# A helical minibinder against the ribosomal silencing factor RsfS

The binder covers a largely hydrophobic surface of bacterial RsfS, formed by several β-strands, neighbouring loops and a short helical stretch, with acidic residues at its edges. It is a 90-residue minibinder that meets this surface with helices 1 and 4. All structures and outcomes here are computed predictions, and binding has not been measured.

Target sequence: MKRSHGKQGETKKVKEISALEKALLCAQVAAAHKAEDPTIYQVDEIITYTDYVVICAGRSTRHVQGITGYIEEALVQRRVKPMGVEGLTEGHWVLLDFNDVIVHVFYQPMRAFYDLEGLWFEARQIEFPETGGAD

Starting binder: NFEIYKRYMIFLKRIYQFIEDDDDEDVEEVEEMLEILEEGPFDEEEMKELVEEAEEKIIKIFKKKEQNGKLSLKERHLMGLLLKMMKRMQ

Co-folded model of the target and the binder:
Amino acid sequence: MKRSHGKQGETKKVKEISALEKALLCAQVAAAHKAEDPTIYQVDEIITYTDYVVICAGRSTRHVQGITGYIEEALVQRRVKPMGVEGLTEGHWVLLDFNDVIVHVFYQPMRAFYDLEGLWFEARQIEFPETGGAD
Amino acid sequence: NFEIYKRYMIFLKRIYQFIEDDDDEDVEEVEEMLEILEEGPFDEEEMKELVEEAEEKIIKIFKKKEQNGKLSLKERHLMGLLLKMMKRMQ
Repeated sequence: MKRSHGKQGETKKVKEISALEKALLCAQVAAAHKAEDPTIYQVDEIITYTDYVVICAGRSTRHVQGITGYIEEALVQRRVKPMGVEGLTEGHWVLLDFNDVIVHVFYQPMRAFYDLEGLWFEARQIEFPETGGAD
Repeated sequence: NFEIYKRYMIFLKRIYQFIEDDDDEDVEEVEEMLEILEEGPFDEEEMKELVEEAEEKIIKIFKKKEQNGKLSLKERHLMGLLLKMMKRMQ
């Protein structure tokens, strides 16, 4: 017997977008807009100020600014506004603070320079479909 | 081991470049400590002690900025990372 109707209780349960859903959306939007190597780290058991860190890079400062704008737009459509944005004008290292998700959009050389990912080597990476390479 | 402290020293130097223009006695002390670390070689225990001391000074600088309402979003994030690394080195 299949029940194919009456999923309203499930809809109410998932009405709020979760931290994981925010992180996935950020990374997928970045990938859709050709960000380099968007990666999600789960850090909720490691640090106390956030649950997920998303890191990606743009090939130019203008590309960084564009990726940031698309991410913000996608999250706003889910009623999620950043608590803060830093570095957007320069486009060298942009931080988007969504509270339980922190997004870093680097101009490519700055990602390698700071190597924040070297500090996350213990963190679980969250897999997600990437743009443009898949068959 | 010794490689972990070397990697961490490089990270601390990156963070120092982020704050080096501040007029703060502790910033000058961190610069001196990082210069000493560059001179190595040190044995592992000496390296550990110097790295931990430099880290503590950087965190102190960030906490002062937080108390004064001057801590940027990036600095808040970096401070969180340093606090995690302190626990791991212990």

Each candidate adds replacements to the incumbent, the best design so far, and is compared with it. Replacements always refer to the binder.

## The patch around target Leu119

The first candidate combines Phe11Trp and Leu81Tyr, and comes out level with the starting design. In helix 1, Trp11 rests on target Leu119 as the phenylalanine does. In helix 4, Tyr81 keeps the leucine's contacts with target Leu119 and Trp120 and also reaches Ile47. The larger rings appear to fit without benefit, and neither is kept.

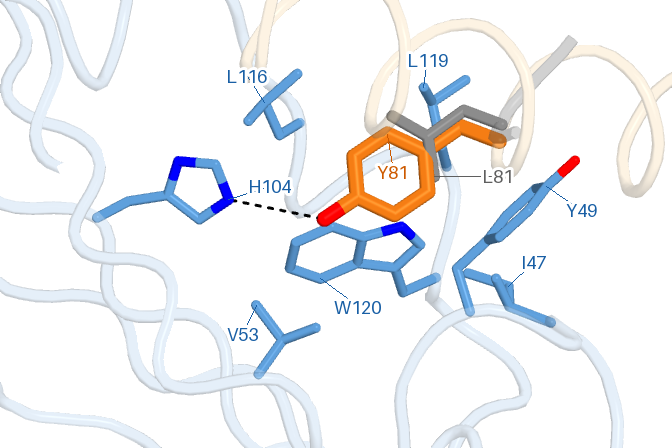
Leu81Tyr near target Ile47, Leu119 and Trp120, with the old side chain gray, the new one orange and target residues blue. Throughout, dashed lines are the polar contacts of just the one model drawn; the text follows the consensus of the predictions, so the two can differ.

Phe11Asp with Arg76Val comes out behind in the prediction. Asp11 still touches target Leu119, but puts a charge against a hydrophobic side chain. Val76, in helix 4, gives up the salt bridge to target Asp97 and only grazes Tyr49. Binder Ile15 gains contact with target Leu119, while binder Arg14 loses its hold on Phe113. Either replacement could be responsible.

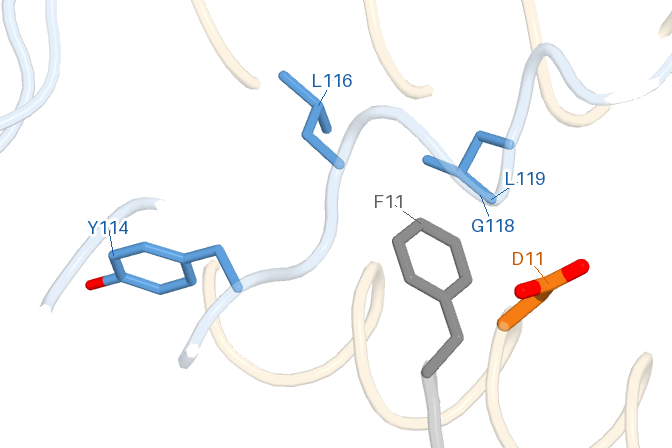
Phe11Asp beside target Tyr114, Leu116, Gly118 and Leu119.

## The strands and their neighbours

Pairing Phe18Tyr with Leu73Pro puts the candidate far behind, with no reliable placement on the target. In the incumbent, Phe18 of helix 1 lies against target Trp93. Leu73 of helix 4 covers target Gly84, Val85, Glu86 and Leu95, and its backbone hydrogen-bonds to Glu86. Proline lacks an amide hydrogen and might disrupt that bond, though this pair does not separate the two effects.

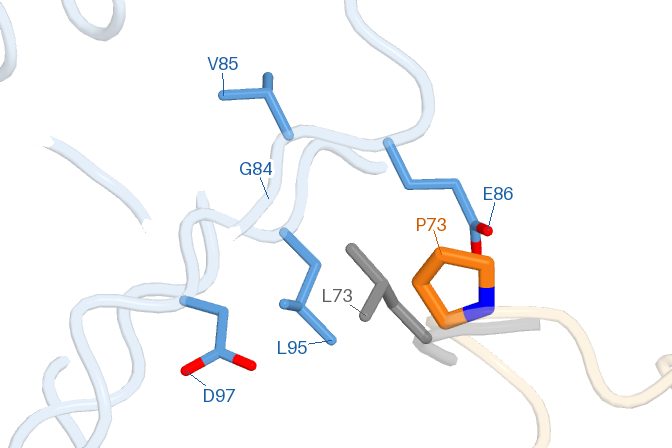
Leu73Pro overlaid on the incumbent's pose, near target Gly84, Val85, Glu86 and Leu95.

Leu73Glu alone also falls far behind, and the model cannot settle on a bound arrangement. The likely cost is replacing hydrophobic packing with a negative charge close to target Glu86 and Asp97.

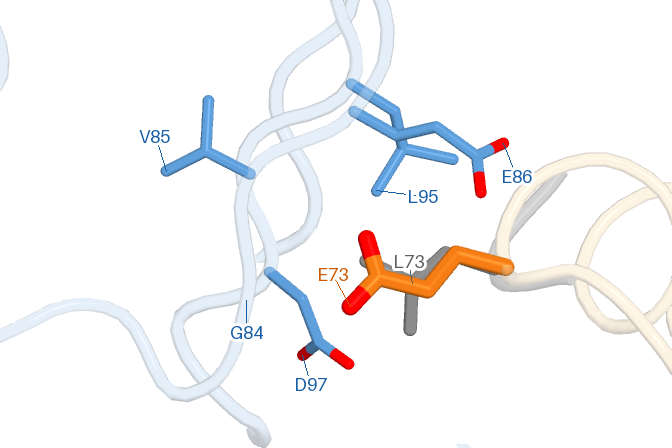
Leu73Glu overlaid on the incumbent's pose, near target Glu86, Leu95 and Asp97.

Phe18Tyr together with Leu81Ile neither gains nor loses ground. Tyr18 preserves the contact with target Trp93, while the β-branched Ile81 only brushes Tyr49, Leu119 and Trp120. Position 81 thus seems forgiving, and the tolerance of Tyr18 points to proline as the earlier problem.

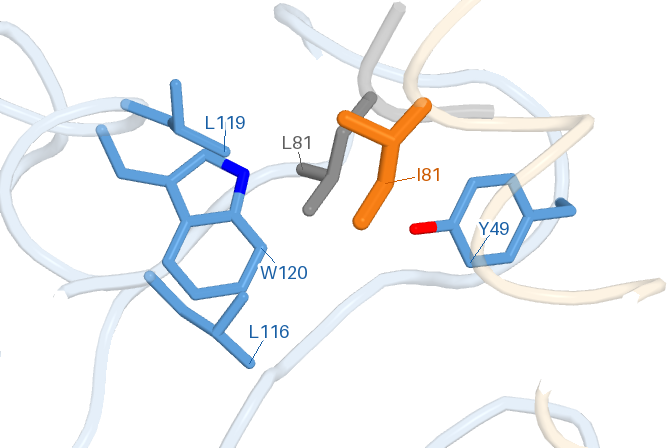
Leu81Ile among target Tyr49, Leu116, Leu119 and Trp120.

Gly80Ser, in helix 4, leaves the prediction essentially unchanged. Serine sits against target Tyr49, which glycine scarcely reaches, but the added contact brings no advantage. The starting design remains the incumbent.

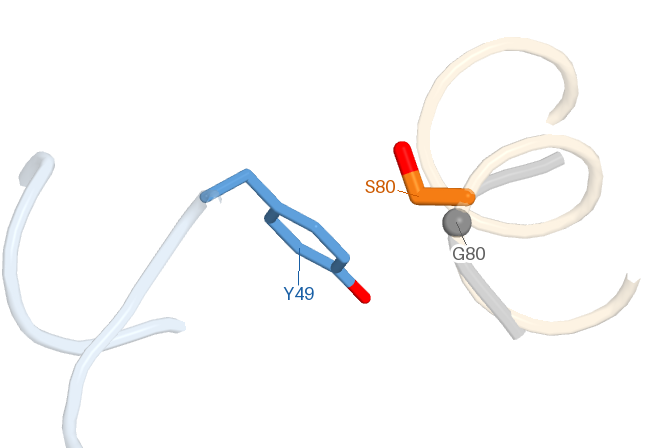
Gly80Ser next to target Tyr49.

The candidate with Phe18Ile and Lys74Leu comes out behind, and its placement is uncertain. Isoleucine removes the ring that meets target Trp93. In helix 4, Lys74 lies along target Glu86, Trp93 and Leu95, bonding to Glu86 through its own backbone and to the Trp93 backbone through its side chain. Leucine cannot make the latter hydrogen bond.

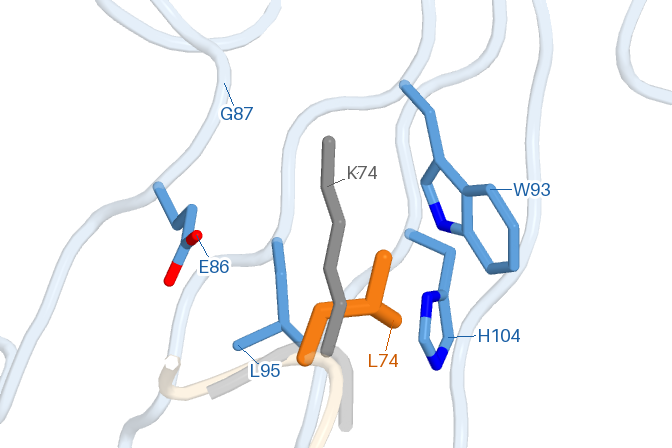
Lys74Leu near target Glu86, Gly87, Trp93 and Leu95.

With Phe11Tyr and Lys74Leu, the candidate drops far behind, again without a dependable complex. Tyrosine adds only a hydroxyl to the ring on target Leu119, at a position that has accommodated tryptophan. Suspicion therefore falls on losing the lysine, although that change is not tested alone.

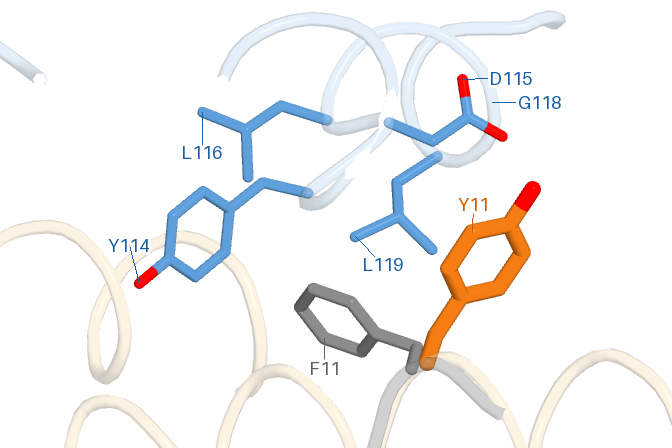
Phe11Tyr overlaid on the incumbent's pose, near target Tyr114, Leu116 and Leu119.

Leu73Trp plus His77Asn lands far behind, with no convincing docking. His77, in helix 4, normally contacts target Tyr49, Leu95 and Ile102, with a hydrogen bond from its backbone to Tyr49. A small polar asparagine may leave this hydrophobic site underfilled, while tryptophan may be too bulky for the leucine's place on the strand.

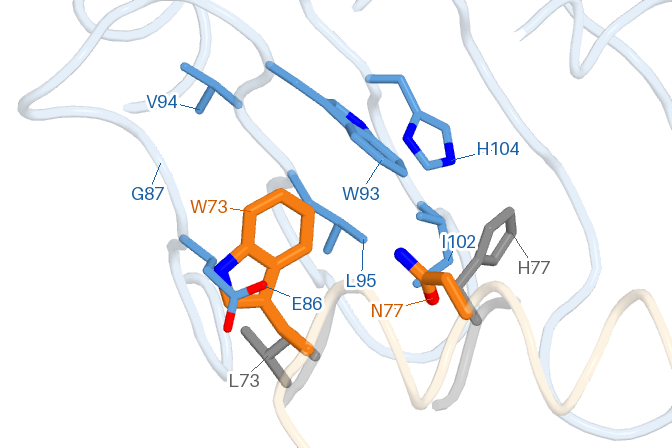
Leu73Trp and His77Asn overlaid on the incumbent's pose, near target Glu86, Trp93, Leu95 and Ile102.

Leu78Glu by itself comes out far behind and yields no trustworthy bound structure. The helix 4 leucine touches target Trp93. That modest contact hardly explains so large an effect, which may instead reflect burying a charge or disturbing the binder's own packing.

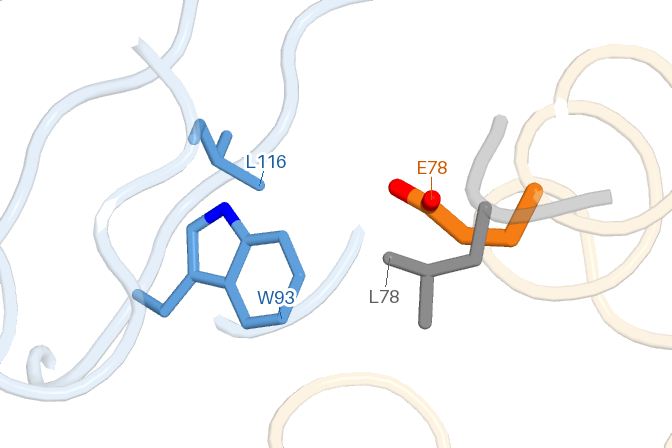
Leu78Glu beside target Trp93 and Leu116.

His77Phe comes out far ahead in the prediction and becomes the incumbent. Phenylalanine retains the histidine's contacts with target Tyr49 and Ile102, along with the backbone hydrogen bond, and extends to Ile47, Val53, His104 and Trp120. A nonpolar ring evidently suits this hydrophobic pocket better than a polar imidazole. Elsewhere on helix 4, Arg76 now meets target Tyr49, Arg88 meets Ile46, and Gly80 forms a backbone-to-backbone hydrogen bond with Thr48.

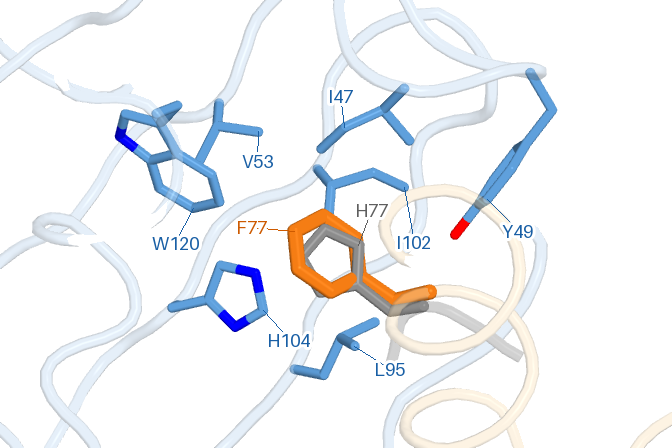
His77Phe among target Ile47, Tyr49, Val53, Ile102, His104 and Trp120.

## Helix 1 and the interface rim

Arg14Val falls far behind the new incumbent. Valine touches target Phe113 and Tyr114 but cannot reproduce the arginine's hydrogen bond to the Phe113 backbone. Helix 4 also loses the links from Leu73 to target Val85, Arg76 to Asp97 and Gly80 to Thr48. The long arginine may help position the whole binder.

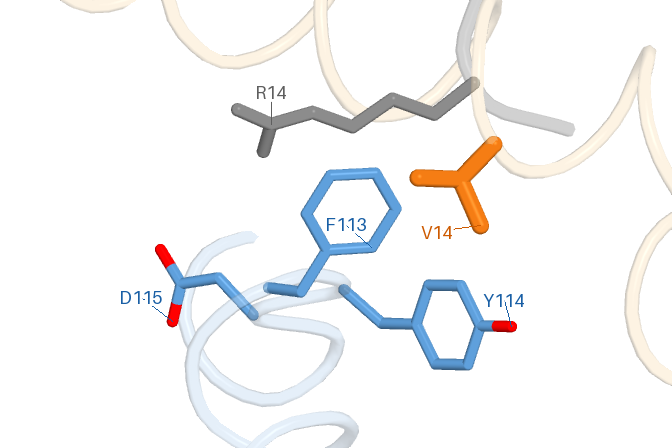
Arg14Val beside target Phe113, Tyr114 and Asp115.

Combining Phe11Asp and Lys74Leu leaves the candidate far behind, with its position on RsfS unresolved. It removes both the ring now resting on target Leu116 and Leu119 and the lysine's bond to the Trp93 backbone. Phe77 does not make up for these losses.

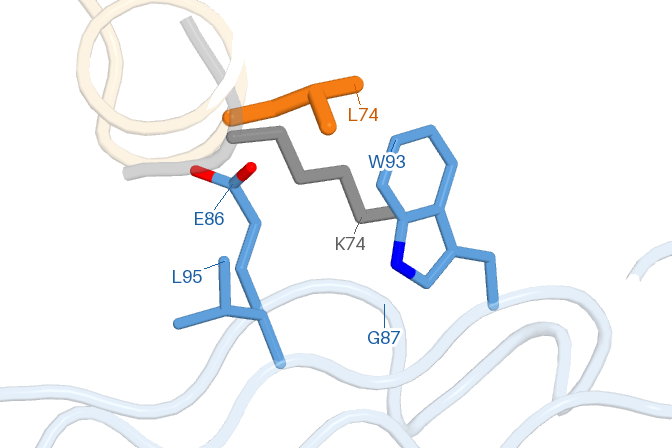
Lys74Leu overlaid on the incumbent's pose, near target Glu86, Gly87, Trp93 and Leu95.

Ile4Arg with Lys13Gln comes out ahead, and both helix 1 replacements are carried forward. Ile4 has no persistent target contact, whereas the longer Arg4 lies against target Phe121, an aromatic partner that suits its flat, charged tip. Neither residue at position 13 engages the target consistently. The new contact is a plausible explanation, but the pair shares the credit.

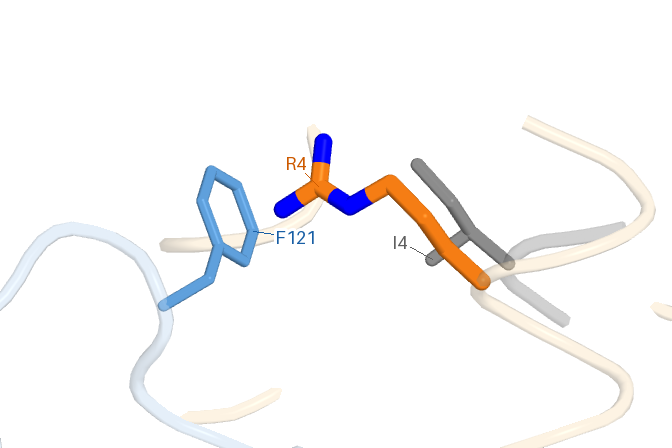
Ile4Arg next to target Phe121.

Ser72Gly, in the loop before helix 4, ties with the incumbent and is not kept. Both residues merely skim target Glu86, so the serine side chain seems to add little. Binder Phe18 loses contact with target Tyr114 at no evident cost.

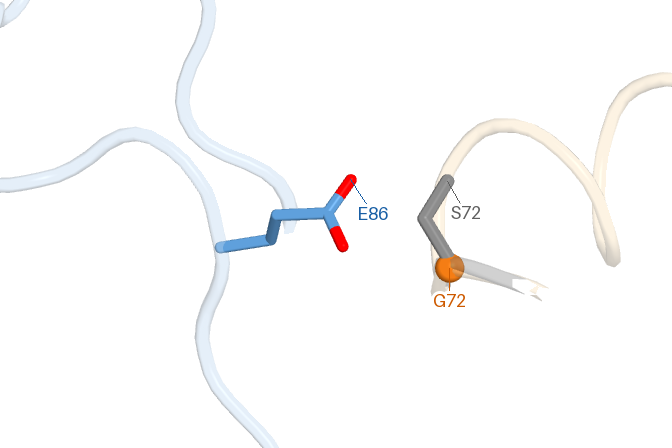
Ser72Gly next to target Glu86.

## The pocket beside target Tyr49

Arg14Leu with Phe77Met comes out far behind, and no binding mode is predicted with confidence. Leucine shortens and neutralizes the side chain lying on target Phe113 and Tyr114, while flexible methionine replaces the rigid ring in the pocket. Given the result with Arg14Val, methionine cannot be singled out.

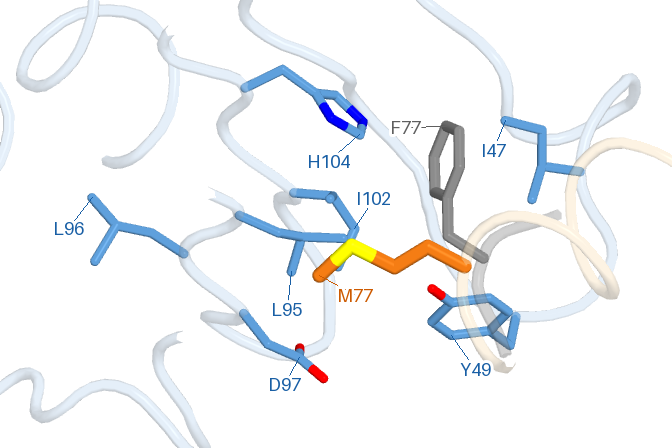
Phe77Met overlaid on the incumbent's pose, near target Ile47, Tyr49, Leu95, Ile102 and His104.

Tyr8Val with Phe77Tyr comes out behind. In helix 1, valine gives up a marginal contact with target Leu119. Tyr77 adds a hydrogen bond to target His104 but loses Val53 and Leu95, suggesting that its hydroxyl shifts the ring. Binder Leu78 picks up target Trp93, and Lys84 bonds to the Glu45 backbone. However, helix 1 loses the links from Arg4 to target Phe121, Arg7 to Gly118 and Phe11 to Leu116. Either replacement could contribute.

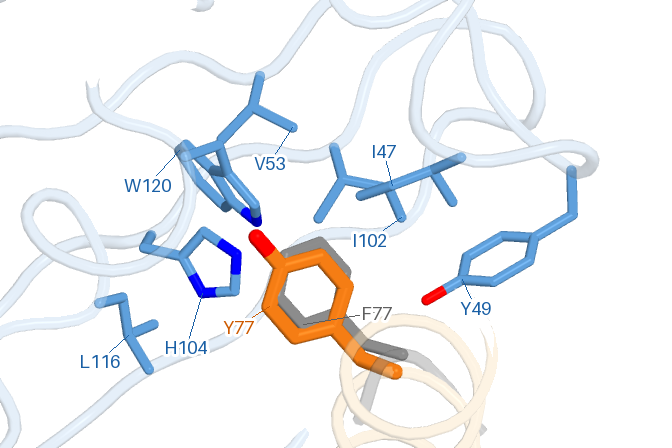
Phe77Tyr among target Ile47, Tyr49, Val53, Ile102, His104 and Trp120.

## What the RsfS surface favors

The best design carries Ile4Arg, Lys13Gln and His77Phe. It comes out far ahead of the start in the prediction, with a confidently modelled interface.

Final binder: NFERYKRYMIFLQRIYQFIEDDDDEDVEEVEEMLEILEEGPFDEEEMKELVEEAEEKIIKIFKKKEQNGKLSLKERFLMGLLLKMMKRMQ

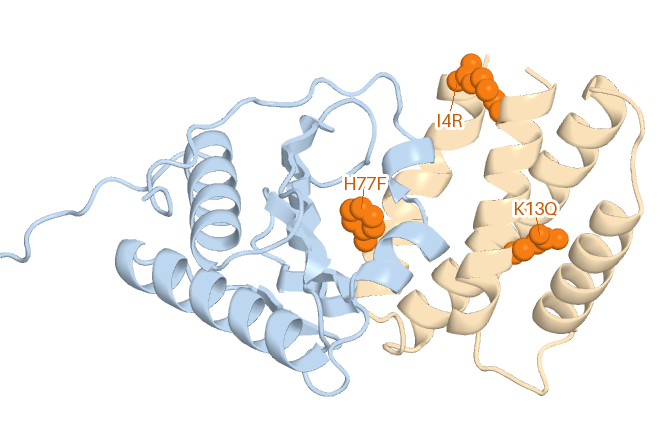
The final complex, with the target pale blue, the binder pale orange and side chains that differ from the start as orange spheres.

Most clearly, the predictions favor phenylalanine at binder position 77, filling the pocket lined by target Ile47, Tyr49, Val53, Leu95, Ile102, His104 and Trp120. Nearby, they favor leucine at binder positions 73 and 78, where glutamate is heavily penalized. Paired changes also support keeping Lys74, which reaches the target Trp93 backbone, and Arg76, which pairs with target Asp97.

On helix 1, the predictions favor arginine at position 14, against target Phe113 and Tyr114. More tentatively, they favor aromatic rings at 11 and 18, against target Leu119 and Trp93, and Arg4 beside target Phe121, accompanied by Gln13. Binder positions 72, 80 and 81 tolerate the changes tried.

The changes to avoid, on this computed evidence, are acidic residues against hydrophobic patches and shorter aliphatic replacements for the long basic side chains. An extra contact or hydrogen bond does not by itself ensure better predicted binding.